The target is a bacterial HTH cro/C1-type domain-containing protein.

Target sequence: MQIGKVVAIRIEQLCRQHGMTLNKLGTVSGVTQSTLYNIVSGASKNPTVSTVKKICDGLDISIVEFFDDDLFQNLEQEIE

Starting antibody Fv, with heavy (H:) and light (L:) chains each numbered sequentially: VH: QITLKESGPTLVKPTQTLTLTCTVSGFSLSDYFVHWIRQPPGKALEWLGVILFWGYEGYNAAFMSRLTITKDNSKNQVVLTMNNMDPVDTATYYCARGLDGTPDIAYWGQGTLVTVSS VL: DIQMTQSPSSLSASVGDRVTITCKASQDIDDNLAWYQQKPGKAPKLLIYDASTLQTGVPDRFSGSGYGTDFTFTISSLQPEDIATYFCQQLDIDSSTFGQGTKLEIK

The two are predicted to dock like this:
């Protein structure tokens, strides 16, 4: 599975776990709705580390906790 | 070509549960969001909810206590379930898909009339 | 939840007139605002998204502007085929609200 899609799924899981809507996440993270939409729709295949960090700040979790999930174990290689 | 088609038309008695199926073609439900919108006769559009490609749901707060949206990606189907129907819920119900790269809704089903009466 | 107040609720104008419709959001929605045209018995048609971006295939007599809470939709020169009801919509990833609509008629 591509990393951009896995990041999208992880954001959704964490929103569900924190009882937070995706709209609210964008607001508290300072991430525009268009940017967040492009990440969660898969249109943004390579979300920046800075954007992921903003999302983590909005969720009040560490970036380490964001990536600490089995979703990240079966990623496709980025090297072509 | 992208198409969405609602099941129906449907006649439902008060207090019964409405179930509508949206069958999609020309795109994958694993890649796109599907919205449900209704329009009572002669009145404004009311957004009901959305299901995202990974199964997260958003609902209009006015309906969320009696509204469920589910999907089956392998059958190309999105299902709206609405409990405790009332005559005020009589409307045309649409399923719809967003554009590429934005949530804005460009692809609408033809709509299906749901009539709630005794 | 966000409320969208659309004005006017109905409007009569002559062919060739400039037509203006407004929507006001109850809170800041940036440019997350779309405009739709709906003819009787038909599903809505997307005209404008992101407040000002014209959808492909839509004539350039249609335009939109605004940011934050106050939004304007304009038909620069009304044509007979523009008779319809027009709706604004605030749309986020997982929530949305429509305005109540503006019925446009030709005098």
């Amino acid at each position: 599975m591509q990393i951009g899609k896995v990041v999208a799924i992880r954001i959704e899981q964490l929103c569900r776990q924190h009882g937070m809507t995706l709209n609210k996440l964008g607001t508290v993270s300072g991430v525009t709705q268009s940017t967040l939409y492009n990440i969660v729709s898969g249109a943004s295949k390579n979300p920046t580390v800075s954007t992921v960090k903003k999302i983590c700040d909005g969720l009040d979790i560490s970036i380490v906790e964001f990536f600490d999930d089995d979703l990240f174990q079966n990623l496709e290689q980025e090297i072509e | 070509q992208i198409t969405l088609k609602e099941s129906g038309p449907t006649l439902v008695k008060p207090t019964q549960t409405l179930t509508l199926t949206c069958t999609v073609s020309g795109f994958s439900l694993s890649d796109y969001f599907v919205h449900w919108i209704r329009q009572p006769p002669g009145k404004a559009l009311e957004w009901l909810g959305v299901i995202l490609f990974w199964g997260y749901e958003g609902y209009n707060a006015a309906f969320m206590s009696r509204l469920t949206i589910t999907k089956d990606n392998s059958k190309n189907q999105v299902v709206l379930t609405m409990n405790n129907m009332d005559p005020v819920d009589t409307a045309t119900y649409y399923c719809a898909r967003g554009l590429d790269g934005t949530p804005d809704i460009a692809y609408w089903g033809q709509g299906t009339l749901v009539t709630v009466s005794s | 939840d966000i409320q969208m107040t659309q004005s006017p609720s109905s409007l009569s104008a002559s062919v060739g007139d400039r037509v203006t419709i407004t929507c006001k959001a109850s809170q800041d929605i940036d440019d997350n605002l779309a405009w739709y045209q709906q003819k009787p018995g038909k599903a809505p048609k997307l005209l404008i998204y992101d407040a000002s971006t014209l959808q492909t295939g839509v004539p350039d007599r249609f335009s939109g502007s605004g940011y934050g809470t106050d939004f304007t939709f304009t038909i620069s020169s009304l044509q007979p085929e523009d008779i319809a009801t027009y709706f604004c919509q605030q749309l986020d990833i997982d929530s949305s609200t429509f305005g109540q609509g503006t019925k446009l008629e030709i005098k």

All structures and binding outcomes here are computed, not measured.

The H:W54F variant should bind the target more tightly than the starting design. In CDR-H2, H:Trp54 lies against target Ile9 and Glu12 and hydrogen-bonds to the backbone of target Val40. Phenylalanine gives up that bond but keeps the packing, extends it to target Gln13 and bonds to Glu12 through its backbone. Target Lys5 gains a salt bridge with H:Asp31 and a hydrogen bond from the H:Ser30 backbone, while some packing is lost elsewhere. The smaller ring may let the heavy chain settle better along this helix. This variant becomes the incumbent, the design on which further changes are made.

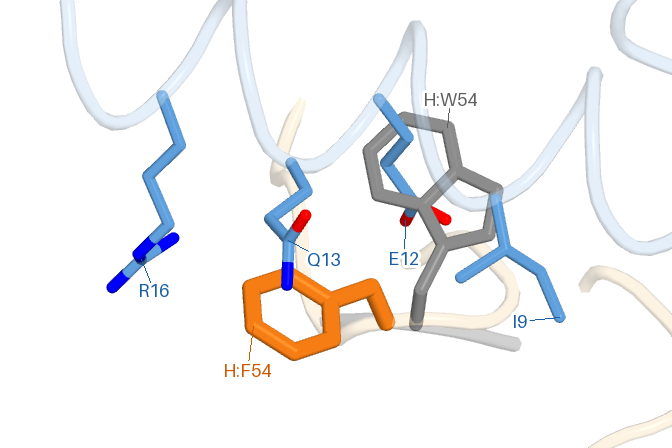
H:W54F beside target Ile9, Glu12, Gln13 and Arg16, with the old binder laid onto the new pose, the old side chain gray, the new one orange and target residues blue. Only one of the repeated predictions is pictured each time, with dashes for its possible hydrogen bonds; only those that persist from model to model count as bonds in the text.

The H:T102H variant is predicted to bind about as tightly as the incumbent. H:Thr102, in CDR-H3, only grazes target Ser41, and histidine finds no lasting partner. A backbone hydrogen bond between H:Gly101 and target Ala43 disappears, as does the packing of H:Pro103 against Ser41, at no evident cost. This side chain seems to contribute little in the present pose. Threonine stays.

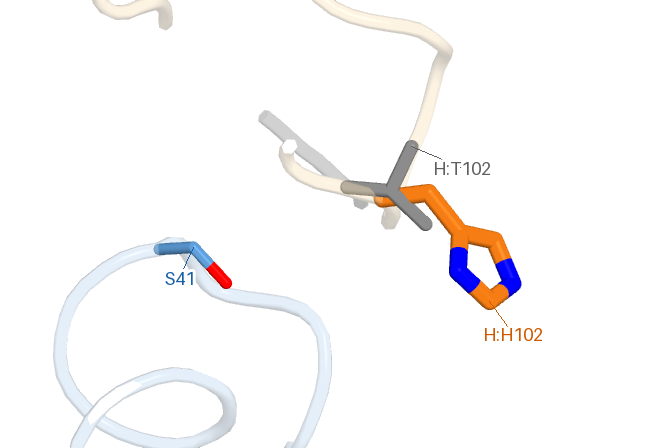
H:T102H shown with target Ser41.

H:Y56F, when placed in the incumbent, shifts predicted binding unfavorably. H:Tyr56 of CDR-H2 rests against target Glu12, Thr21 and Leu22, bonding to the Leu22 backbone with its hydroxyl and to Glu12 with its own backbone. Phenylalanine makes neither bond and packs against target Arg16 and Leu22. H:Ser30 and H:Phe53 also lose contacts with the target's first helix, and gains elsewhere do not compensate. The hydroxyl probably helps position the ring on this partly polar surface, and the incumbent keeps it.

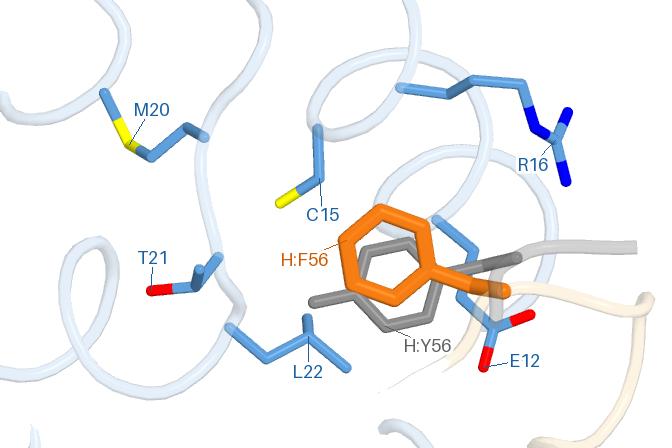
H:Y56F among target Glu12, Arg16, Thr21 and Leu22.

L:D94H greatly weakens predicted binding. L:Asp94, in CDR-L3, hydrogen-bonds to the backbone of target Leu22, near the start of a helix. Backbone NH groups are often exposed at such places and suit a small, negatively charged acceptor. Histidine is larger and mostly neutral, so it plausibly cannot fill that role, although the variant has no reliable pose in which to check. The change is dropped.

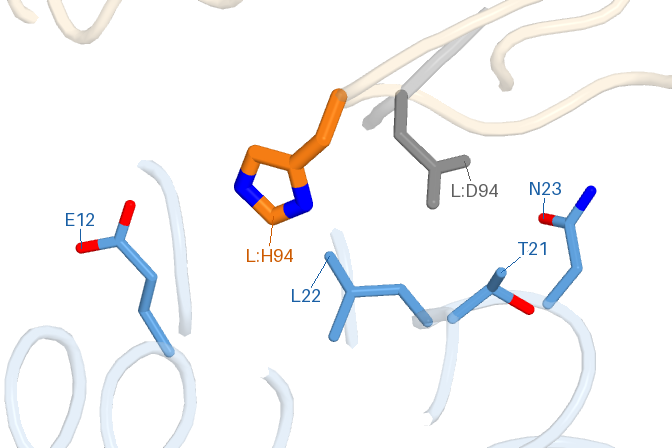
L:D94H near target Glu12, Thr21, Leu22 and Asn23.

Bearing H:Y56F and L:N32D together, the binder is expected to bind much less strongly. The first change again removes the hydroxyl that bonds to target Leu22. The second puts a negative charge in CDR-L1, where L:Asn32 only brushes target Ser34 and Tyr37. The complex cannot be modelled with confidence. Since H:Y56F alone costs less, the new aspartate probably adds to the damage, but its effect on its own is untested. Neither change is kept.

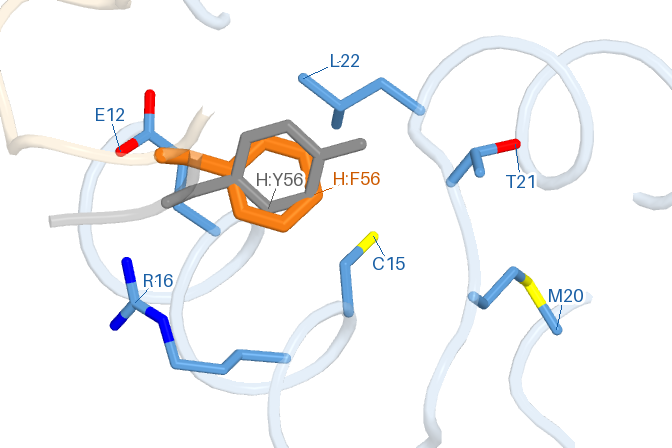
The H:Y56F change of this pair, with target Glu12, Arg16, Thr21 and Leu22.

The H:D31W variant should bind far less tightly than the incumbent. H:Asp31 in CDR-H1 forms the salt bridge with target Lys5. Tryptophan removes the charge and puts a large ring system in place of a short polar side chain. No dependable pose emerges, so the costs of lost charge and added bulk cannot be separated. Aspartate remains.

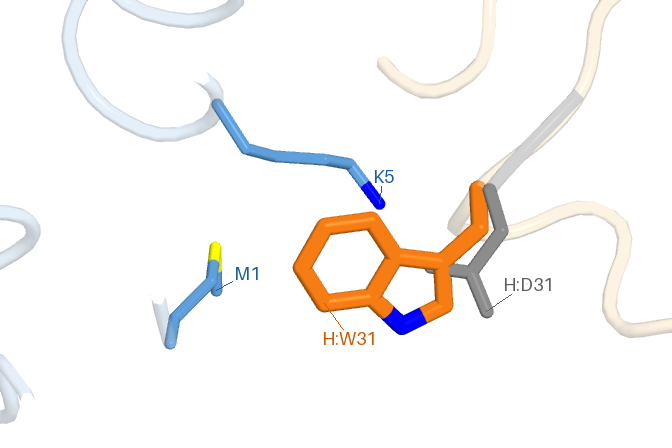
H:D31W with target Met1 and Lys5, the variant laid onto the earlier design's pose.

The H:F33N variant binds, by prediction, much less tightly than the incumbent. H:Phe33 in CDR-H1 covers target Val40 and Ser41. Asparagine is shorter and polar, and would be a poor replacement for a flat hydrophobic face lying over a valine. That reading rests on the old contacts, because the variant's placement is uncertain. Phenylalanine is retained.

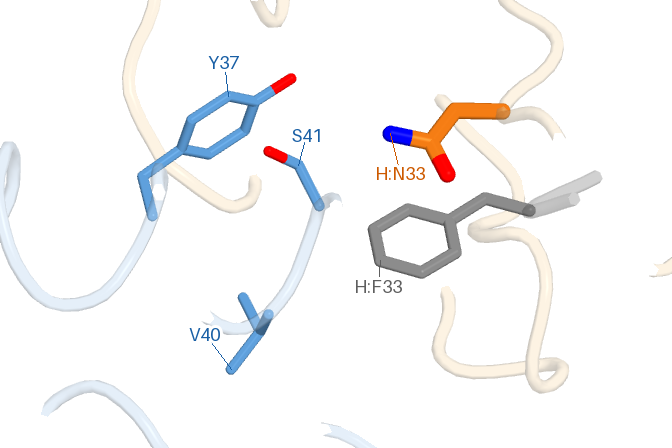
H:F33N facing target Tyr37, Val40 and Ser41.

H:F53R and H:F54K, placed together in the incumbent, shift computed binding sharply for the worse. Both phenylalanines touch target Ile9 and make backbone hydrogen bonds to target Glu12. Two flexible, positively charged side chains might seem to suit that glutamate, but no convincing complex results. Loss of hydrophobic cover over Ile9 is a possible cause, though neither change can be blamed individually. Both are discarded.

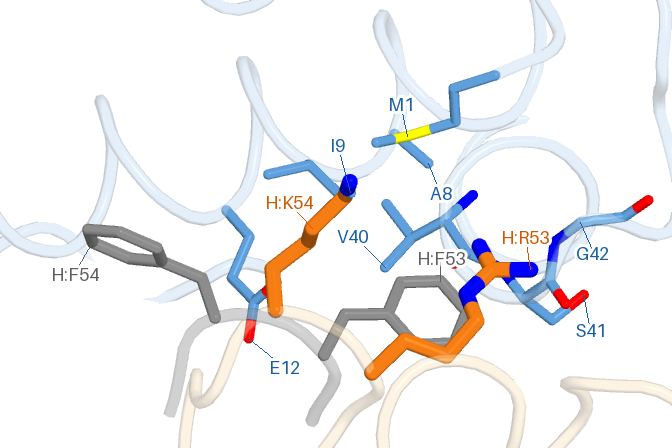
H:F53R and H:F54K near target Ala8, Ile9, Glu12, Val40 and Ser41, the variant laid onto the earlier design's pose.

H:F54H weakens modelled binding. H:Phe54 lies across target Ile9, Glu12 and Gln13. Histidine keeps a flat ring, but a smaller and more polar one, and its contacts cannot be assigned with confidence. With tryptophan also ranking below phenylalanine, the site appears to prefer a nonpolar ring of moderate size. The incumbent stands.

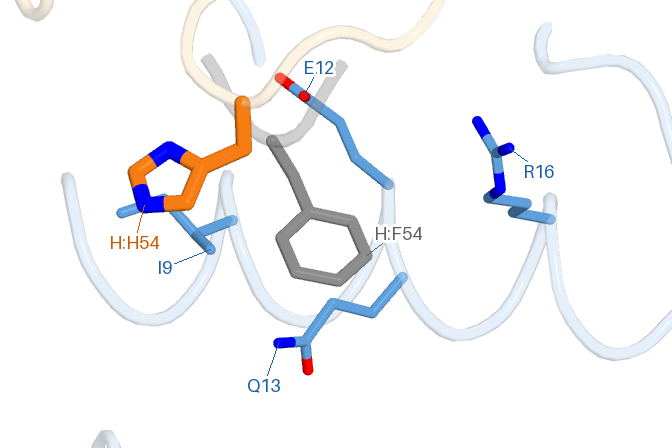
H:F54H alongside target Ile9, Glu12, Gln13 and Arg16.

Carrying H:L52N and H:F54Q, the binder is predicted to hold the target far less strongly. H:Leu52 leans on target Glu12, which H:Phe54 also contacts along with Ile9 and Gln13. The pair replaces two hydrophobic CDR-H2 side chains with amides and leaves no trustworthy pose. Amides are costly to bury without hydrogen-bond partners, which may explain the loss, but each change's share is unknown. Neither goes forward.

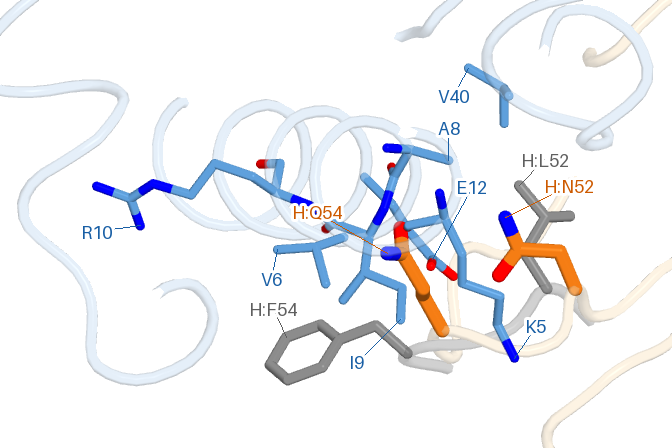
H:L52N and H:F54Q with target Lys5, Ala8, Ile9, Glu12 and Val40, the variant laid onto the earlier design's pose.

The H:F53N variant should bind more tightly than the incumbent. H:Phe53 packs against target Ile9 and bonds through its backbone to target Glu12, whereas asparagine hydrogen-bonds to the backbone of target Ser41. H:Phe54 now reaches target Lys5 and Ala8, and H:Phe33 trades target Val40 for Tyr37. A short amide seems well matched to the backbone at this helix end, and may leave the neighboring ring more room. H:Ser30 and H:Asp31 both lose their bonds to Lys5, so the salt bridge appears dispensable in this pose. The new incumbent carries H:F53N and H:W54F.

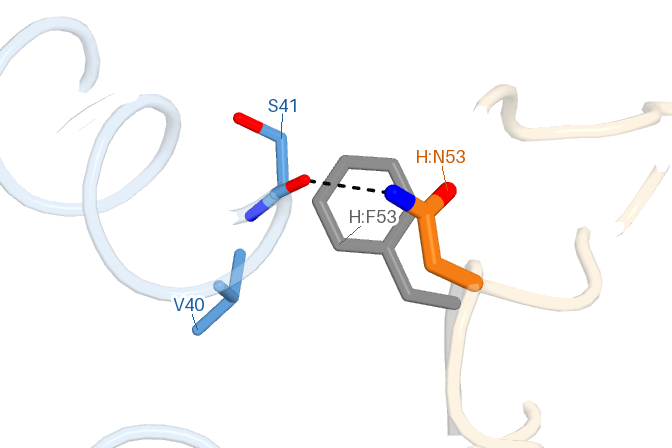
H:F53N next to target Val40 and Ser41, the old binder laid onto the new pose.

The H:Y56W variant is computed to bind far less tightly than the incumbent. H:Tyr56 still sits against target Glu12 and Leu22 and bonds to the Leu22 backbone. Tryptophan is wider and holds its donor group in a different place, and the variant has no well-defined binding mode. Taken with the phenylalanine result, this suggests that tyrosine's shape and polar tip both matter. Tyrosine stays.

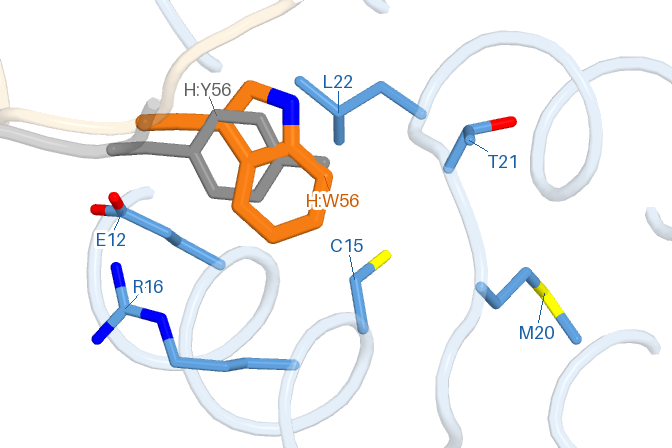
H:Y56W among target Glu12, Arg16, Thr21 and Leu22.

L:L91V and L:D92G, when placed in the incumbent, give a large favorable shift in predicted binding. In CDR-L3, L:Leu91 has no persistent target contact, while L:Asp92 hydrogen-bonds to target Asn23 and packs against it and target Gln33. Afterwards, L:Gly92 hardly meets either residue, but the L:Val91 backbone bonds to Gln33. L:Asn32 and L:Ile93 gain packing against Gln33, and the L:Ile93 backbone switches its bond from Gln33 to Asn23.

Glycine's small size and flexibility may let the loop seat more closely, or valine may support it better; the two are not tested apart. The gain comes even though L:Ile93 leaves target Val40 and H:Tyr56 loses its bond to target Leu22, so that bond may not be all that tyrosine offers. Both changes join the incumbent.

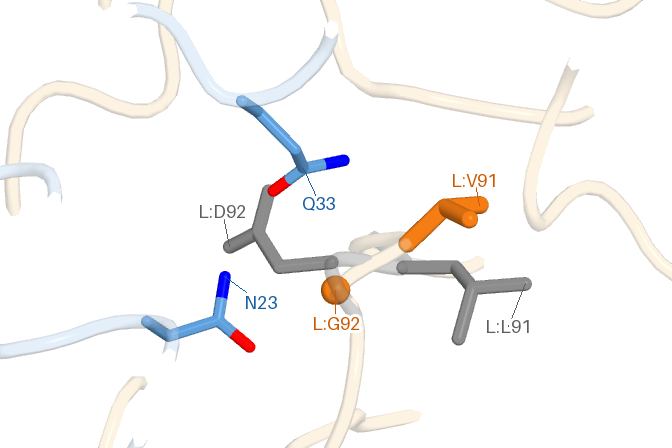
L:L91V and L:D92G with target Asn23 and Gln33.

L:V91I weakens predicted binding. Valine and isoleucine make the same backbone hydrogen bond to target Gln33, and no other contact changes, so the contacts do not explain the result. The extra carbon might crowd the antibody's own packing beneath the loop. Valine is kept.

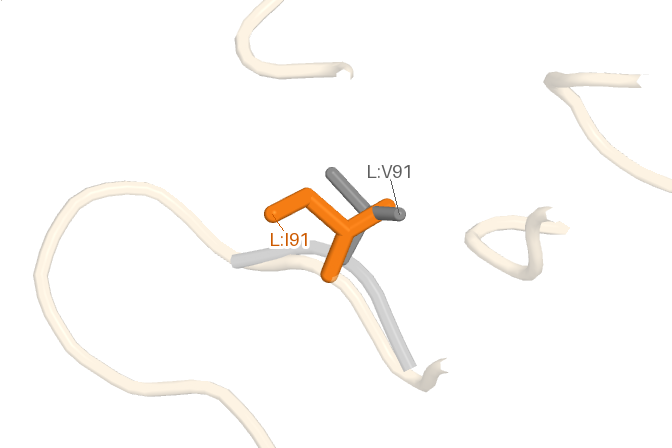
L:V91I, with no target residue close enough to be drawn.

With the L:D94L substitution, the binder is expected to bind much less strongly. L:Asp94 now packs against target Thr21 and Leu22, bonds to the backbones of target Leu22 and Asn23, and adds a bond to Asn23 from its own backbone. Leucine has a similar branched outline, but its side chain cannot hydrogen-bond. Although the variant yields no credible pose, the result points to polar bonding as aspartate's main contribution. The change is set aside.

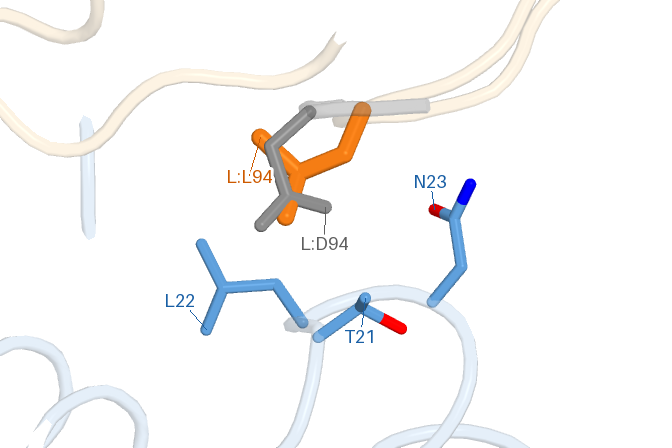
L:D94L beside target Thr21, Leu22 and Asn23.

The L:I93F variant should bind less tightly than the incumbent. L:Ile93 in CDR-L3 fits a largely hydrophobic patch formed by target Leu22, Gln33, Leu36 and Tyr37. Phenylalanine keeps these contacts and the backbone bond to target Asn23, and also reaches target Val40. However, H:Leu52 loses Val40, and the backbone bonds from H:Thr102 to Tyr37 and from L:Asp94 to Asn23 disappear. New contacts at H:Phe54 and L:Ser95 do not make up for this. The larger ring probably displaces its neighbors, and isoleucine remains.

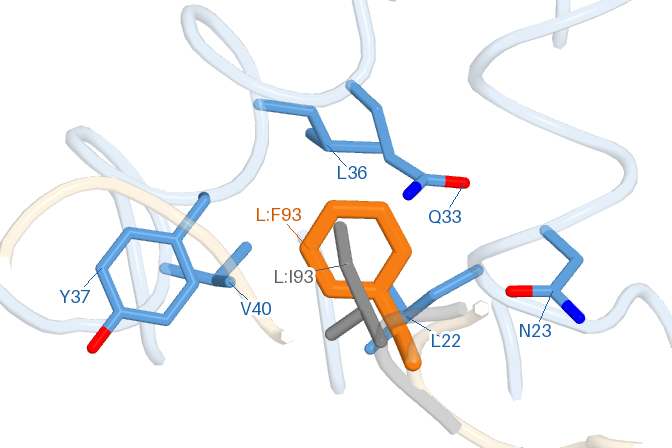
L:I93F against target Leu22, Asn23, Gln33, Leu36, Tyr37 and Val40.

The L:D94W variant is predicted to bind far less tightly than the incumbent. Tryptophan removes the carboxylate that bonds to the backbones of target Leu22 and Asn23, and adds considerable bulk next to target Thr21. Where this variant would sit is unresolved. Histidine, leucine and tryptophan all fare badly here, consistent with a need for a compact hydrogen-bond acceptor. Aspartate is retained.

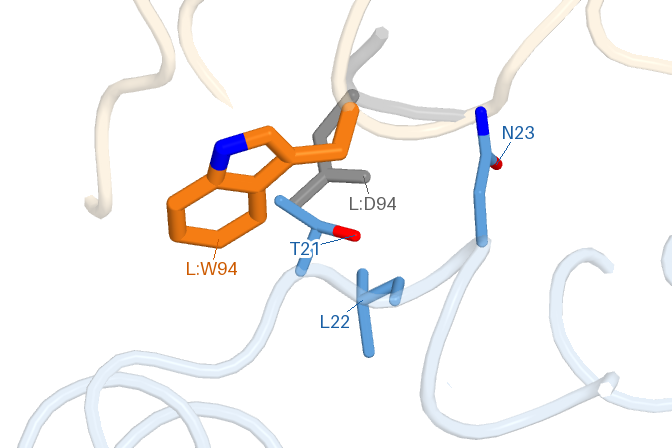
L:D94W beside target Thr21, Leu22 and Asn23.

The best design overall carries H:F53N, H:W54F, L:L91V and L:D92G. It is predicted to bind far better than the starting design, and its interface is modelled with confidence.

Final sequence: VH: QITLKESGPTLVKPTQTLTLTCTVSGFSLSDYFVHWIRQPPGKALEWLGVILNFGYEGYNAAFMSRLTITKDNSKNQVVLTMNNMDPVDTATYYCARGLDGTPDIAYWGQGTLVTVSS VL: DIQMTQSPSSLSASVGDRVTITCKASQDIDDNLAWYQQKPGKAPKLLIYDASTLQTGVPDRFSGSGYGTDFTFTISSLQPEDIATYFCQQVGIDSSTFGQGTKLEIK

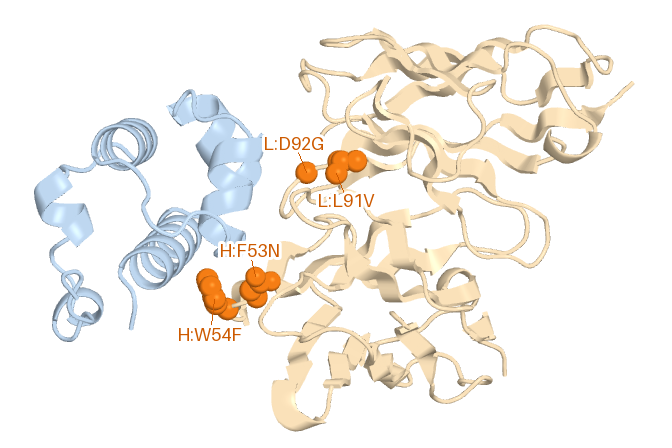
The whole final complex, with the target pale blue, the binder pale orange and the side chains changed by H:F53N, H:W54F, L:L91V and L:D92G as orange spheres.

Against this target, the predictions favor closely sized hydrophobic side chains bordered by hydrogen bonds that involve backbone. In the light chain, L:Ile93 fills the patch at target Leu22, Leu36 and Tyr37, while L:Asp94 offers a small acceptor to the backbone of target Leu22 and Asn23. The compact pair L:Val91 and L:Gly92 suits a loop whose backbone bonds to target Gln33 and Asn23, with L:Asn32 also engaging Gln33.

In the heavy chain, they favor a nonpolar ring at H:Phe54 against target Lys5, Ala8 and Ile9, and a short amide at H:Asn53 for the backbone of target Ser41. H:Tyr56 spans target Glu12 and Leu22, and H:Leu52 covers target Val40. The ring of H:Phe33 meets target Tyr37, together with H:Pro103 and the backbone of H:Thr102.

The predictions disfavor bulky or nonpolar replacements for L:Asp94, enlarging L:Val91 or L:Ile93, tryptophan in place of H:Asp31, polar replacements for H:Phe33 or H:Phe54, and exchanging H:Tyr56 for phenylalanine or tryptophan. Each predicted gain comes with smaller side chains and new contacts made by their neighbors, so added bulk is best avoided where the loops already fit.